# Nanobody variants against the exodeoxyribonuclease 7 small subunit

The target is the exodeoxyribonuclease 7 small subunit: MSEEQPTFEENLATLETIVAQLEQGDIPLEQALTQFQKGVALSKELQTTLQDAEKTLTTMMNDSDQEVAFETPQGGTGDAD

The starting nanobody, numbered sequentially along its chain: QLQLVESGGGLVQAGGSLRLSCTASGFPLFLGWFRQGPGKEREFVASIAAAIPTTYYADSVKGRFTISRDNAKNTLYLQMNSLKSEDTAVYYCATATDTEPSMRTVEAYDYWGKGTRVTVSS

Modelled complex:
Amino acid sequence: MSEEQPTFEENLATLETIVAQLEQGDIPLEQALTQFQKGVALSKELQTTLQDAEKTLTTMMNDSDQEVAFETPQGGTGDAD
Amino acid sequence: QLQLVESGGGLVQAGGSLRLSCTASGFPLFLGWFRQGPGKEREFVASIAAAIPTTYYADSVKGRFTISRDNAKNTLYLQMNSLKSEDTAVYYCATATDTEPSMRTVEAYDYWGKGTRVTVSS
């Protein structure tokens, strides 16, 4: 039997819950530190998931159609106007 | 120190309604309801995030059951409407504080109540 992995949406909801709970300020310090560490790990996992999805999309575009020259992560060079 | 106490179970006719409640203290990330019917494994019913309004439901209960919480009272609720005989089970509340929950799986939940029995007669 496989253990179900959390979806991207579930991980995002968990991160949002951690942030909201930390912002309320009522939790004990030791638990706050533990939850902060969880939040950092989740943030990295979510970022990796988005980067992998972006890479997959870019690869598919390159394999199927060479007329497409757009690259998604162009924050510094995306300002063409 | 975390204690979970369910209440509200009982006998109800098919088509009826029942409201379960559970007192849970501490700072869980997620709270959930699970159920175990005769001869079956414990299965997911519904879950709710502790600090945001996000909820999840098993397909078999969507539109009939509503999970909610009152953080001021440290209380989790399950409103069960349009009850069917297949809803007969022991219902458990549970909380999760773990780092890798699929909040829809038994493995994600660290603390469990003793359960409250719901019997739906037809």
């Amino acid at each position: 039997m496989s253990e179900e992995q959390p979806t991207f949406e579930e991980n995002l909801a968990t991160l949002e819950t951690i942030v909201a709970q930390l912002e309320q300020g009522d939790i004990p310090l030791e638990q706050a530190l533990t939850q902060f560490q969880k939040g950092v790990a989740l943030s990295k996992e979510l970022q990796t998931t988005l980067q992998d999805a972006e890479k997959t999309l870019t690869t598919m575009m390159n394999d199927s159609d060479q007329e497409v020259a757009f690259e998604t992560p162009q924050g510094g060079t995306g300002d063409a106007d | 120190q975390l204690q979970l106490v369910e209440s509200g179970g009982g006998l109800v006719q098919a088509g009826g309604s029942l409201r379960l409640s559970c007192t849970a203290s501490g700072f869980p990330l997620f709270l959930g309801w699970f159920r175990q019917g005769p001869g079956k494994e414990r299965e997911f019913v519904a879950s709710i995030a502790a600090a945001i309004p996000t909820t999840y439901y098993a397909d078999s209960v969507k539109g009939r059951f509503t999970i909610s919480r009152d953080n001021a009272k440290n209380t989790l609720y399950l409103q069960m409407n349009s009850l069917k005989s297949e809803d007969t089970a022991v219902y458990y509340c549970a909380t999760a504080t773990d780092t890798e929950p699929s909040m829809r799986t038994v493995e994600a939940y660290d603390y469990w109540g003793k359960g409250t029995r719901v019997t739906v007669s037809s």

Every structure and outcome here reflects a computational view of the interface, and none comes from a lab measurement.

## The three CDRs and the target helices

The first candidate combines I52->F in CDR2 with T99->Y in CDR3. Binder I52 rests against target A13 and E16, while T99 grazes target K38. The pair is expected to weaken binding, so the starting design remains the reference, the best design so far. The variant cannot be placed on the target with confidence. The aromatic rings may be too bulky here, though neither can be blamed alone.

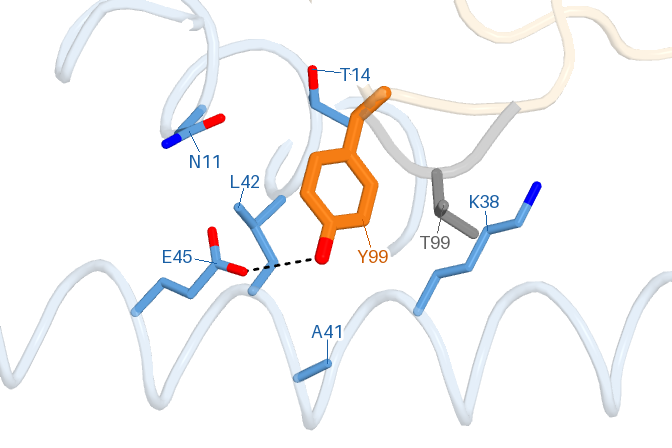
T99->Y near target T14, K38 and L42, with the old side chain gray, the new one orange and target residues blue. Dashes in these pictures mark polar contacts in a single prediction; the text goes by what most predictions agree on, which may be fewer bonds.

Next come F27->T and F30->E in CDR1. Binder F27 lies against the target loop of D26, I27 and P28 and makes a backbone hydrogen bond to target Q31; F30 covers target A13 and T14. This variant is dropped, with poorer predicted binding. No reliable pose emerges, plausibly because both rings are lost and a new carboxylate faces an already acidic helix.

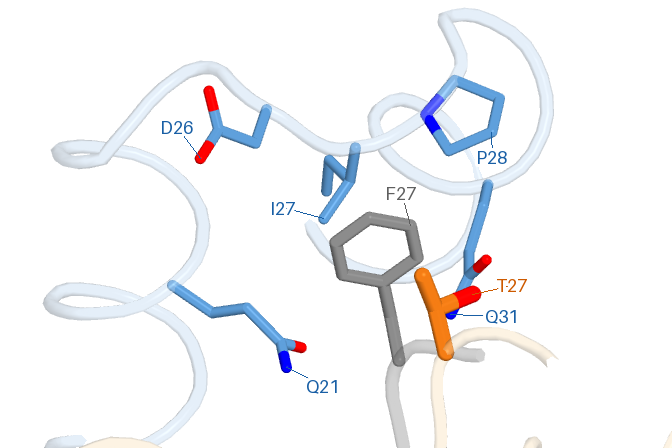
F27->T laid onto the earlier pose, beside target D26, I27 and P28.

D98->G removes a CDR3 side chain that only brushes target K38. The modelled interaction keeps about the strength of the reference, and the mutation is not carried forward. Glycine still skims that lysine, and binder T54 picks up target A13. The aspartate's charge seems to contribute little in this background.

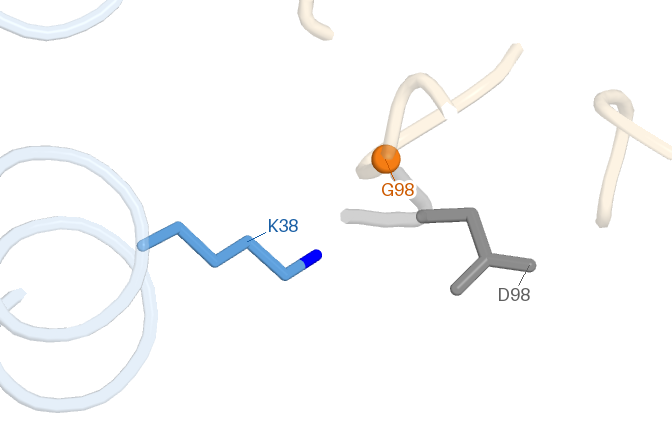
D98->G beside target K38.

E107->R reverses a charge farther along CDR3, where the glutamate has no lasting partner on the target. It is expected to leave binding much as it is, so E107 stays. Arginine finds no consistent partner either, which probably explains the indifference.

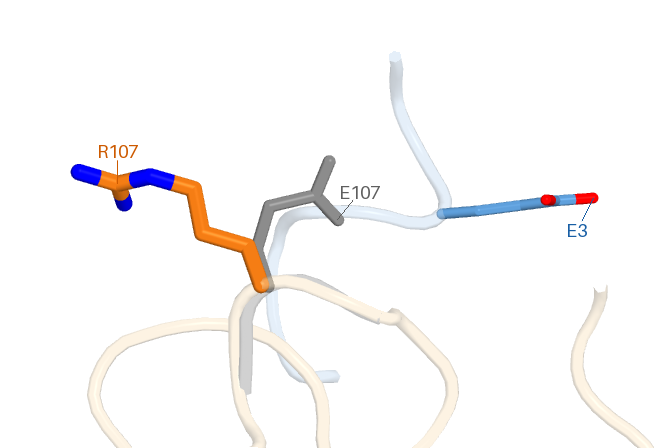
E107->R with target E3.

L29->Q and F30->W change neighbours in CDR1, where the leucine sits against target I18 and Q35 and the phenylalanine against target A13 and T14. The variant is set aside as a weaker predicted binder. Its placement is too uncertain to read contacts from. A polar amide facing target I18 is a plausible cost, but this candidate does not separate the two mutations.

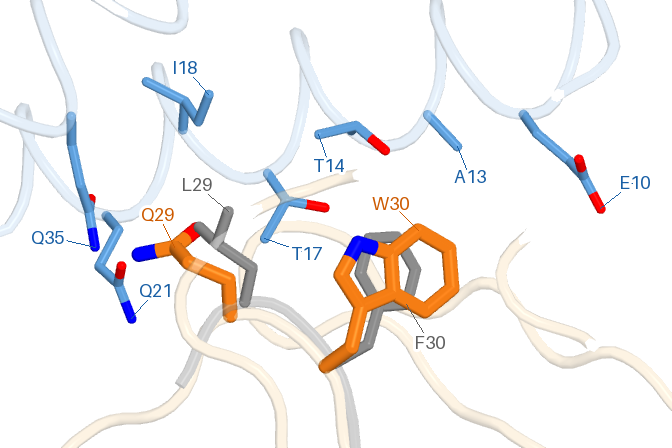
L29->Q and F30->W laid onto the earlier pose, near target A13, T14, I18 and Q35.

I52->V shortens the side chain on target A13 and E16, and P101->Y replaces a CDR3 proline that just reaches target P6. The computed interaction gains strength, and this becomes the reference. V52 keeps the same partners, while Y101 lightly touches target E4 and P6. Elsewhere, binder A51 meets target T17, T54 meets target A13, and M103 adds a backbone hydrogen bond to target E10. The benefit may come from closer seating along the helix, with either mutation or both responsible.

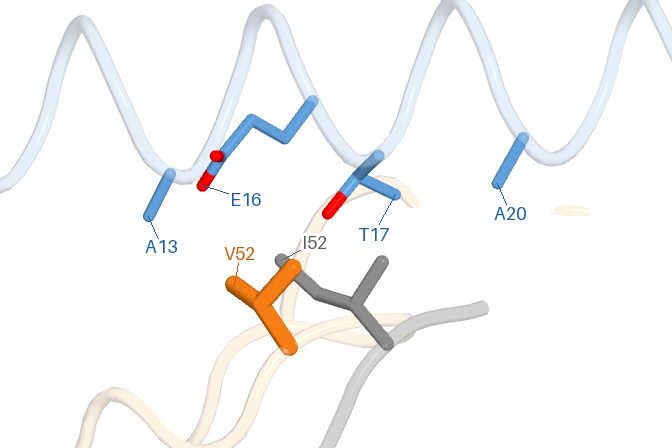
I52->V with target A13, E16, T17 and A20.

## CDR1 and the target loop around I27

On this new background, P28->T and T97->R alter binder residues that make backbone hydrogen bonds, to target Q21 and K38 respectively. Together they are expected to weaken binding and are not kept. T28 preserves its bond, but R97 makes only glancing contact with target Q31 and K38. Binder F27 also shifts from target D26 and P28 toward target Q21 and Q35. Either the lost bond or the displaced ring could account for the decline.

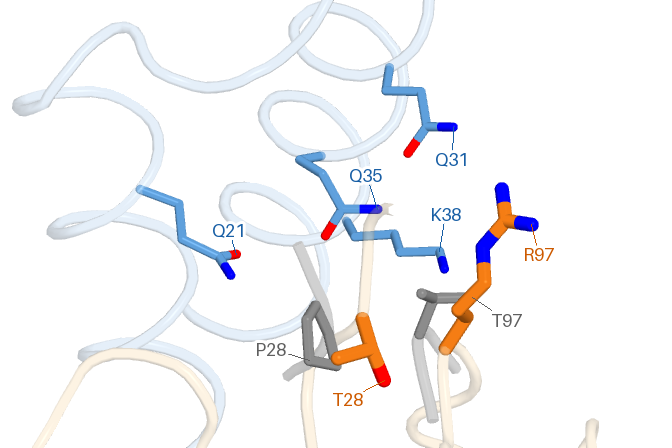
T97->R and P28->T with target Q21, Q31, Q35 and K38.

P28->H changes only the binder proline whose backbone bonds to target Q21. This variant is dropped, being predicted to bind less well. The hydrogen bond survives, yet binder F27 again trades target D26 and P28 for Q21 and Q35. Two quite different replacements produce the same shift, suggesting that proline's restricted backbone holds the adjacent ring against the target loop.

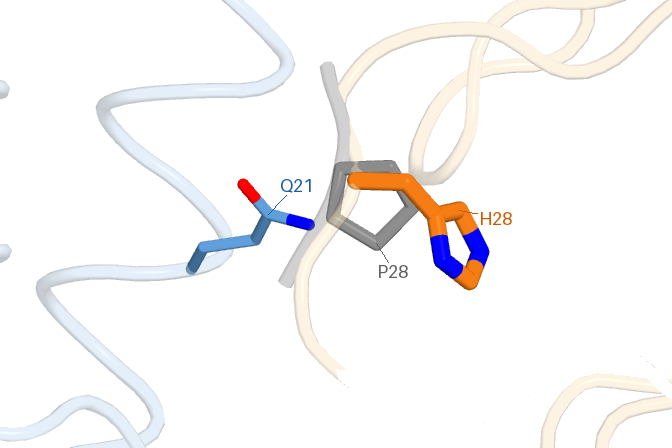
P28->H beside target Q21.

F27->S takes that ring away from target D26, I27 and P28, while R104->Y replaces the CDR3 arginine that forms a salt bridge with target E10. The modelled interaction loses strength against the reference, which stands. S27 merely brushes target Q21, I27 and Q31, and Y104 leans on target E10 without a complementary charge. Both nonpolar contact and an ion pair are lost, and either could matter.

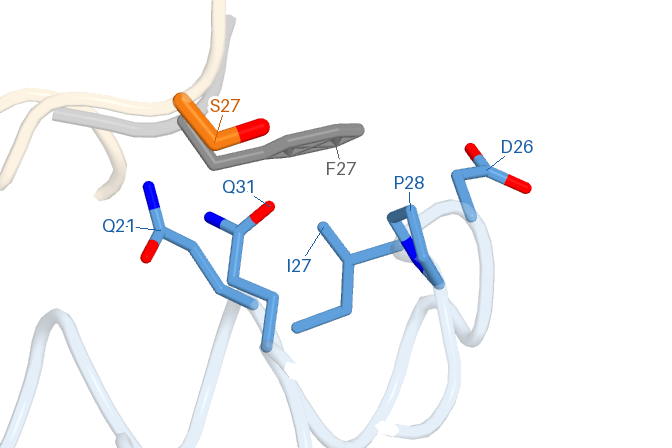
F27->S with target Q21, D26, I27, P28 and Q31.

T105->L changes a CDR3 residue lying against target E4, in the N-terminal tail. Binding is expected to stay about the same, and T105 is retained. Leucine touches the same glutamate, while binder E107 comes near the similarly charged target E3. This acidic stretch probably offers little for a larger hydrophobic group to bury against.

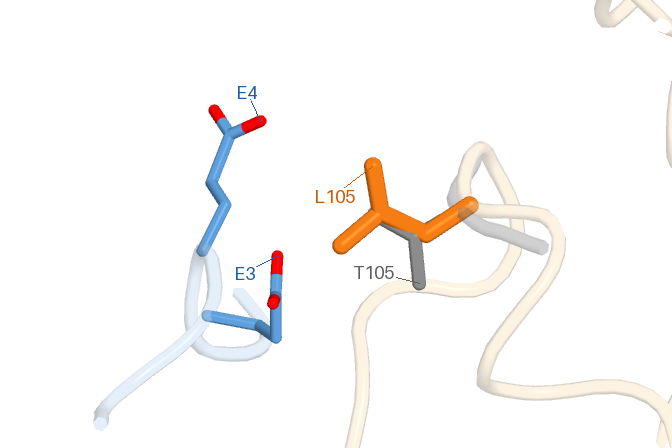
T105->L beside target E3 and E4.

F27->V and T105->N revisit the ring on the target loop and the threonine on target E4. The variant is discarded for weaker predicted binding. V27 keeps the backbone bond to target Q31 and contacts target Q21 and I27, but misses target D26 and P28; N105 scarcely reaches target E4. Valine looks too short to span the loop, although the asparagine may share the cost.

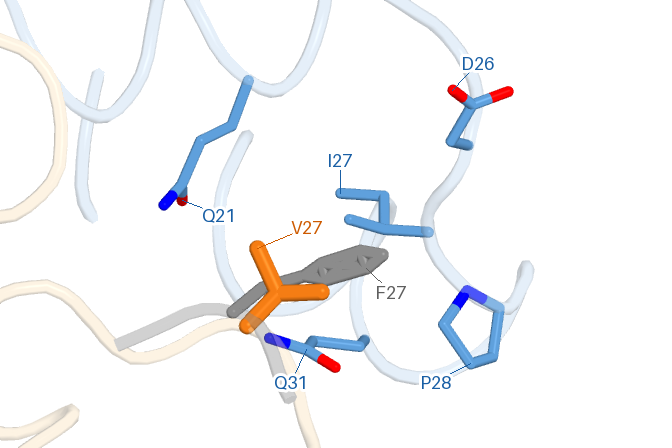
F27->V with target Q21, D26, I27, P28 and Q31.

## CDR3 and CDR2 along the N-terminal tail and helix

E100->G and M103->P both fall in CDR3. Binder E100 skims target E4, Q5 and P6, and M103 lies against target E10 while making a backbone hydrogen bond to it. The computed interaction gains strength over the reference, and both mutations are carried forward. P103 keeps the contact but, lacking an amide hydrogen, gives up the bond. Binder E107 now rests on target E4, and T99 loosens from target T14. Removing an acid near the acidic tail may help, as may stiffening the loop with proline, but the contacts alone do not explain the gain.

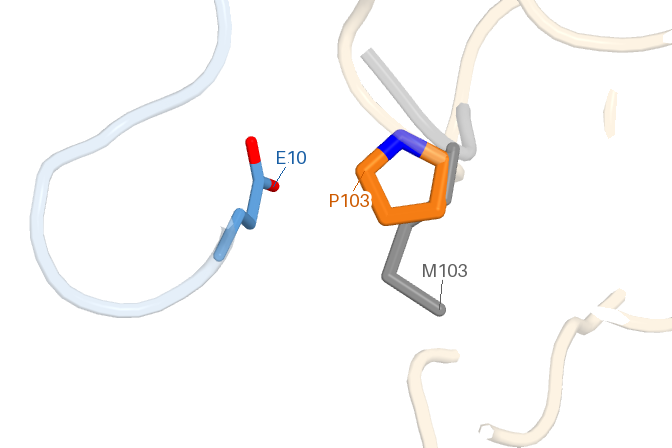
M103->P beside target E10.

A51->E enlarges the CDR2 alanine on target T17, and G100->Y replaces the new glycine, which lightly touches target E4 and P6. The combination is expected to weaken binding, leaving the reference unchanged. E51 contacts target T17 and A20 and hydrogen-bonds to target Q24, while Y100 stays peripheral. Binder F27 and T99 gain contacts too, so contact loss is no explanation. The added negative charge or the loss of glycine's flexibility might be.

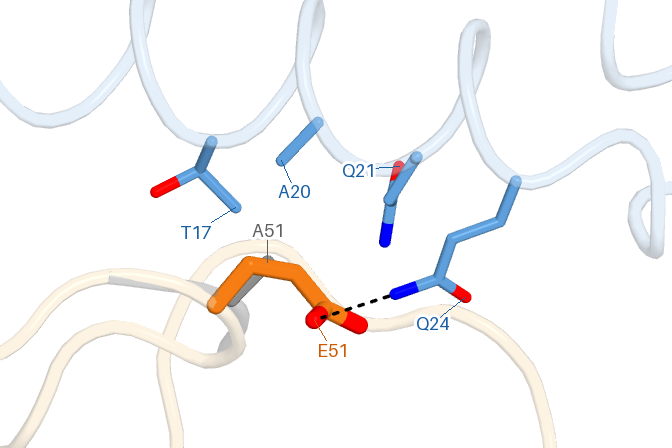
A51->E with target T17, A20, Q21 and Q24.

A51->N changes the same alanine on target T17, and P103->M restores methionine in place of the proline on target E10. This variant is dropped, since it is modelled as binding worse. N51 adds target A20 and a hydrogen bond to target Q21, and M103 recovers its backbone bond. However, target E4 loses its contact with binder Y101 and its main-chain hydrogen bond with binder S102. Releasing the tail may outweigh the gains on the helix.

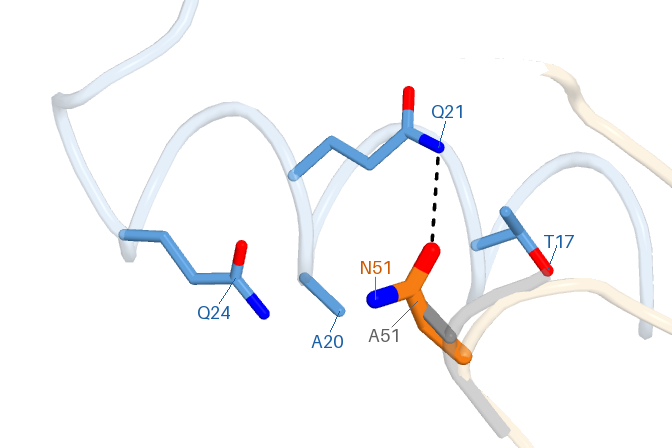
A51->N with target T17, A20, Q21 and Q24.

## Nonpolar contacts across the loop and helix face

F27->Y adds a hydroxyl to the ring covering target D26, I27, P28 and Q31, while A49->G trims a CDR2 residue that grazes target T17. The predicted interaction loses a great deal of strength, and neither mutation is kept. Y27 still covers the loop and hydrogen-bonds to the backbone of target D26, though it no longer rests on target Q31. Such modest changes hardly explain the size of the loss. Burying a hydroxyl could be costly, or glycine could loosen the base of CDR2.

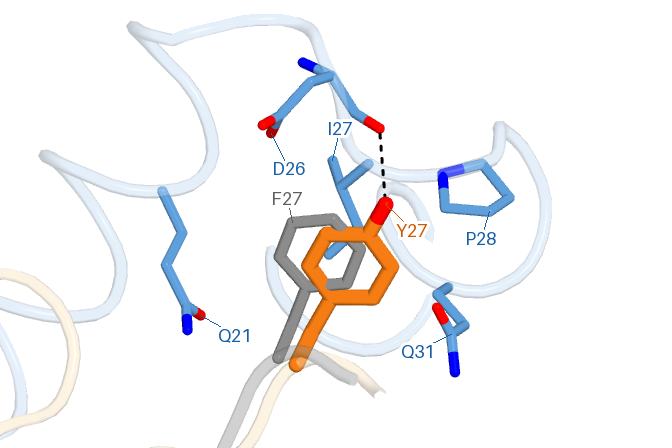
F27->Y with target D26, I27, P28 and Q31.

L29->V shortens the leucine on target I18, and T99->V replaces a threonine loosely surrounded by target T14, I18, K38 and L42. These are expected to weaken binding sharply, so the reference holds. V29 contacts target T14, T17 and I18, and V99 settles on target T14, with no obvious defect in either. Perhaps a beta-branched residue at 29 fits less well than leucine, or the hydroxyl of T99 matters more than its light contacts suggest.

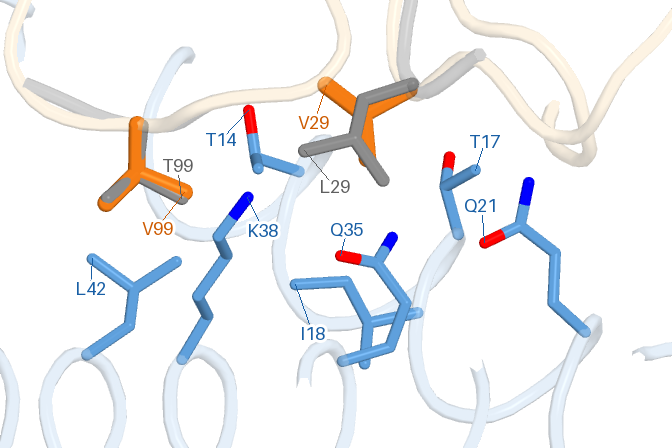
L29->V and T99->V with target T14, T17, I18, K38 and L42.

A51->N returns, now with A108->S. Binder A51 sits on target T17, whereas A108 has no persistent target contact. The variant is set aside, with lower predicted affinity. N51 spreads over target T17, A20 and Q21 and hydrogen-bonds to target Q21 and Q24, while S108 stays unengaged. Once more, binder Y101 and S102 lose their hold on target E4. As this happens in both asparagine candidates, the larger residue at 51 may be shifting the nanobody away from the tail.

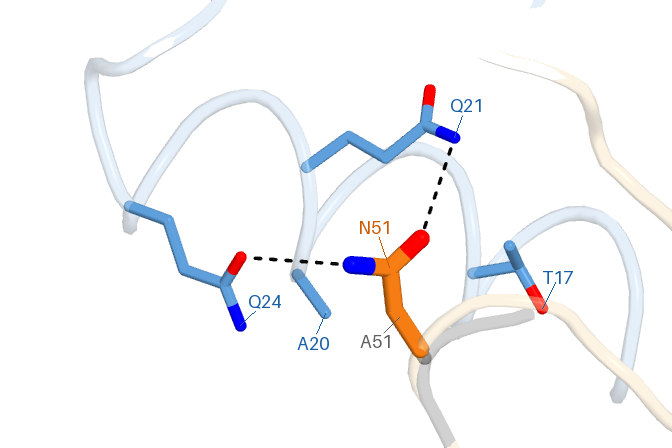
A51->N beside target T17, A20, Q21 and Q24.

T99->V is next paired with P103->I, changing the threonine that skims target T14, I18, K38 and L42 and the proline on target E10. The modelled interaction is weaker than the reference's, and the pair is not adopted. V99 contacts target T14, I103 touches target E10 and bonds to it through the backbone, and CDR1 gains some contact. But binder R104 loses its salt bridge to target E10, and E107 leaves target E4. The recovered backbone bond may be poor compensation for a rearranged CDR3.

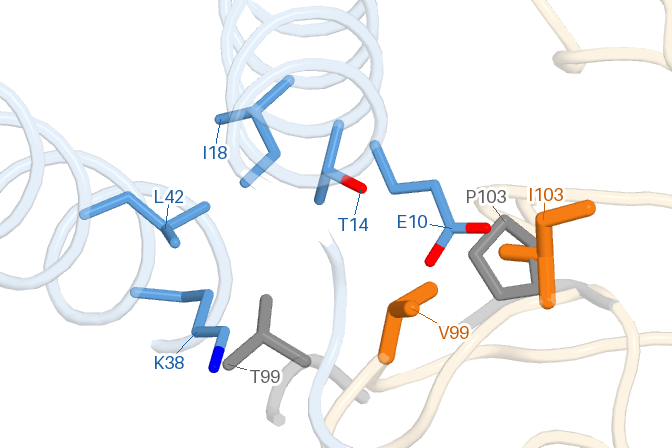
T99->V and P103->I with target E10, T14, I18, K38 and L42.

F30->W, on its own, enlarges the CDR1 ring lying on target T14. It is expected to improve binding and becomes the reference. W30 rests on target A13 and hydrogen-bonds to target T14, while binder V52 regains target A13. Indole offers a broad face and an NH donor, a likely match for adjacent alanine and threonine side chains. This also points to L29->Q as the liability in the earlier pairing, although the background has since changed.

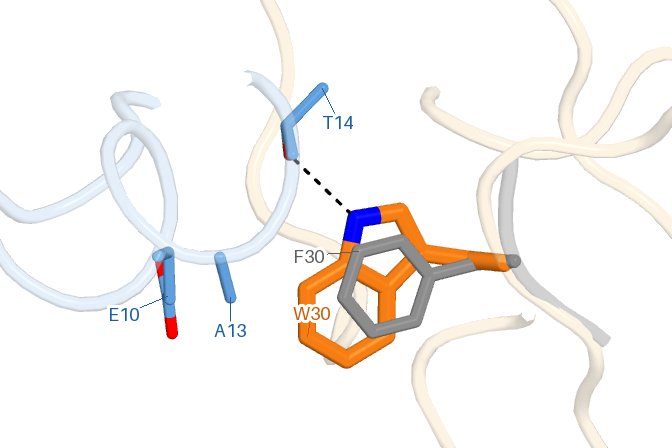
F30->W with target E10, A13 and T14.

## The whole interface

The best design overall carries F30->W, I52->V, E100->G, P101->Y and M103->P: QLQLVESGGGLVQAGGSLRLSCTASGFPLWLGWFRQGPGKEREFVASIAAAVPTTYYADSVKGRFTISRDNAKNTLYLQMNSLKSEDTAVYYCATATDTGYSPRTVEAYDYWGKGTRVTVSS

It is predicted to bind far better than the starting nanobody, with moderate confidence in the modelled interface. Only F30->W is tested in isolation; the other mutations earn their places in pairs.

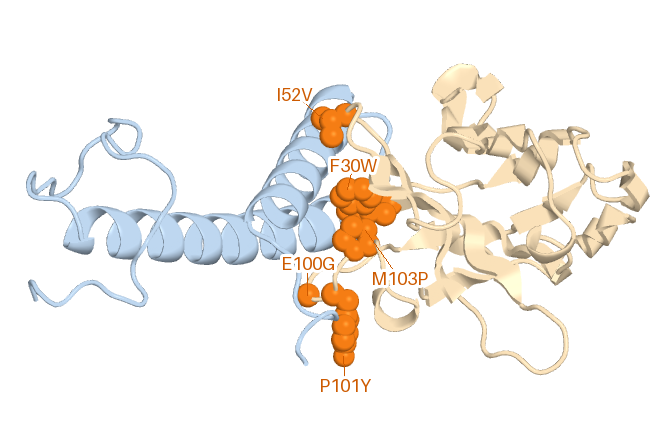
The final complex, with the target pale blue, the binder pale orange and side chains that differ from the start as orange spheres.

In CDR1, the predictions favor phenylalanine at 27 to span the target loop, proline at 28 to position it, leucine at 29 against target T14 and I18, and tryptophan at 30 over target A13 and T14. In CDR2 they favor compact side chains, with alanine at 51 on target T17 and valine at 52 on target A13 and E16.

Target E10 is the focus of the polar contacts, receiving a salt bridge from binder R104, a hydrogen bond from S102 and close contact from Y56 and P103. The favored CDR3 has glycine at 100, holds target E4 through Y101 and the backbone of S102, and engages target K38 through the T97 backbone and a D98 salt bridge, though that acid appears dispensable in the starting background. Binder positions 105 and 107 tolerate the single mutations tried.

The predictions argue against replacing binder P28 and, on the evidence of paired mutations, against altering F27 or L29, enlarging A51, or replacing T99 or R104. Extra hydrogen bonds are no guarantee of better modelled binding, particularly when they come with a looser hold on the target's N-terminal tail.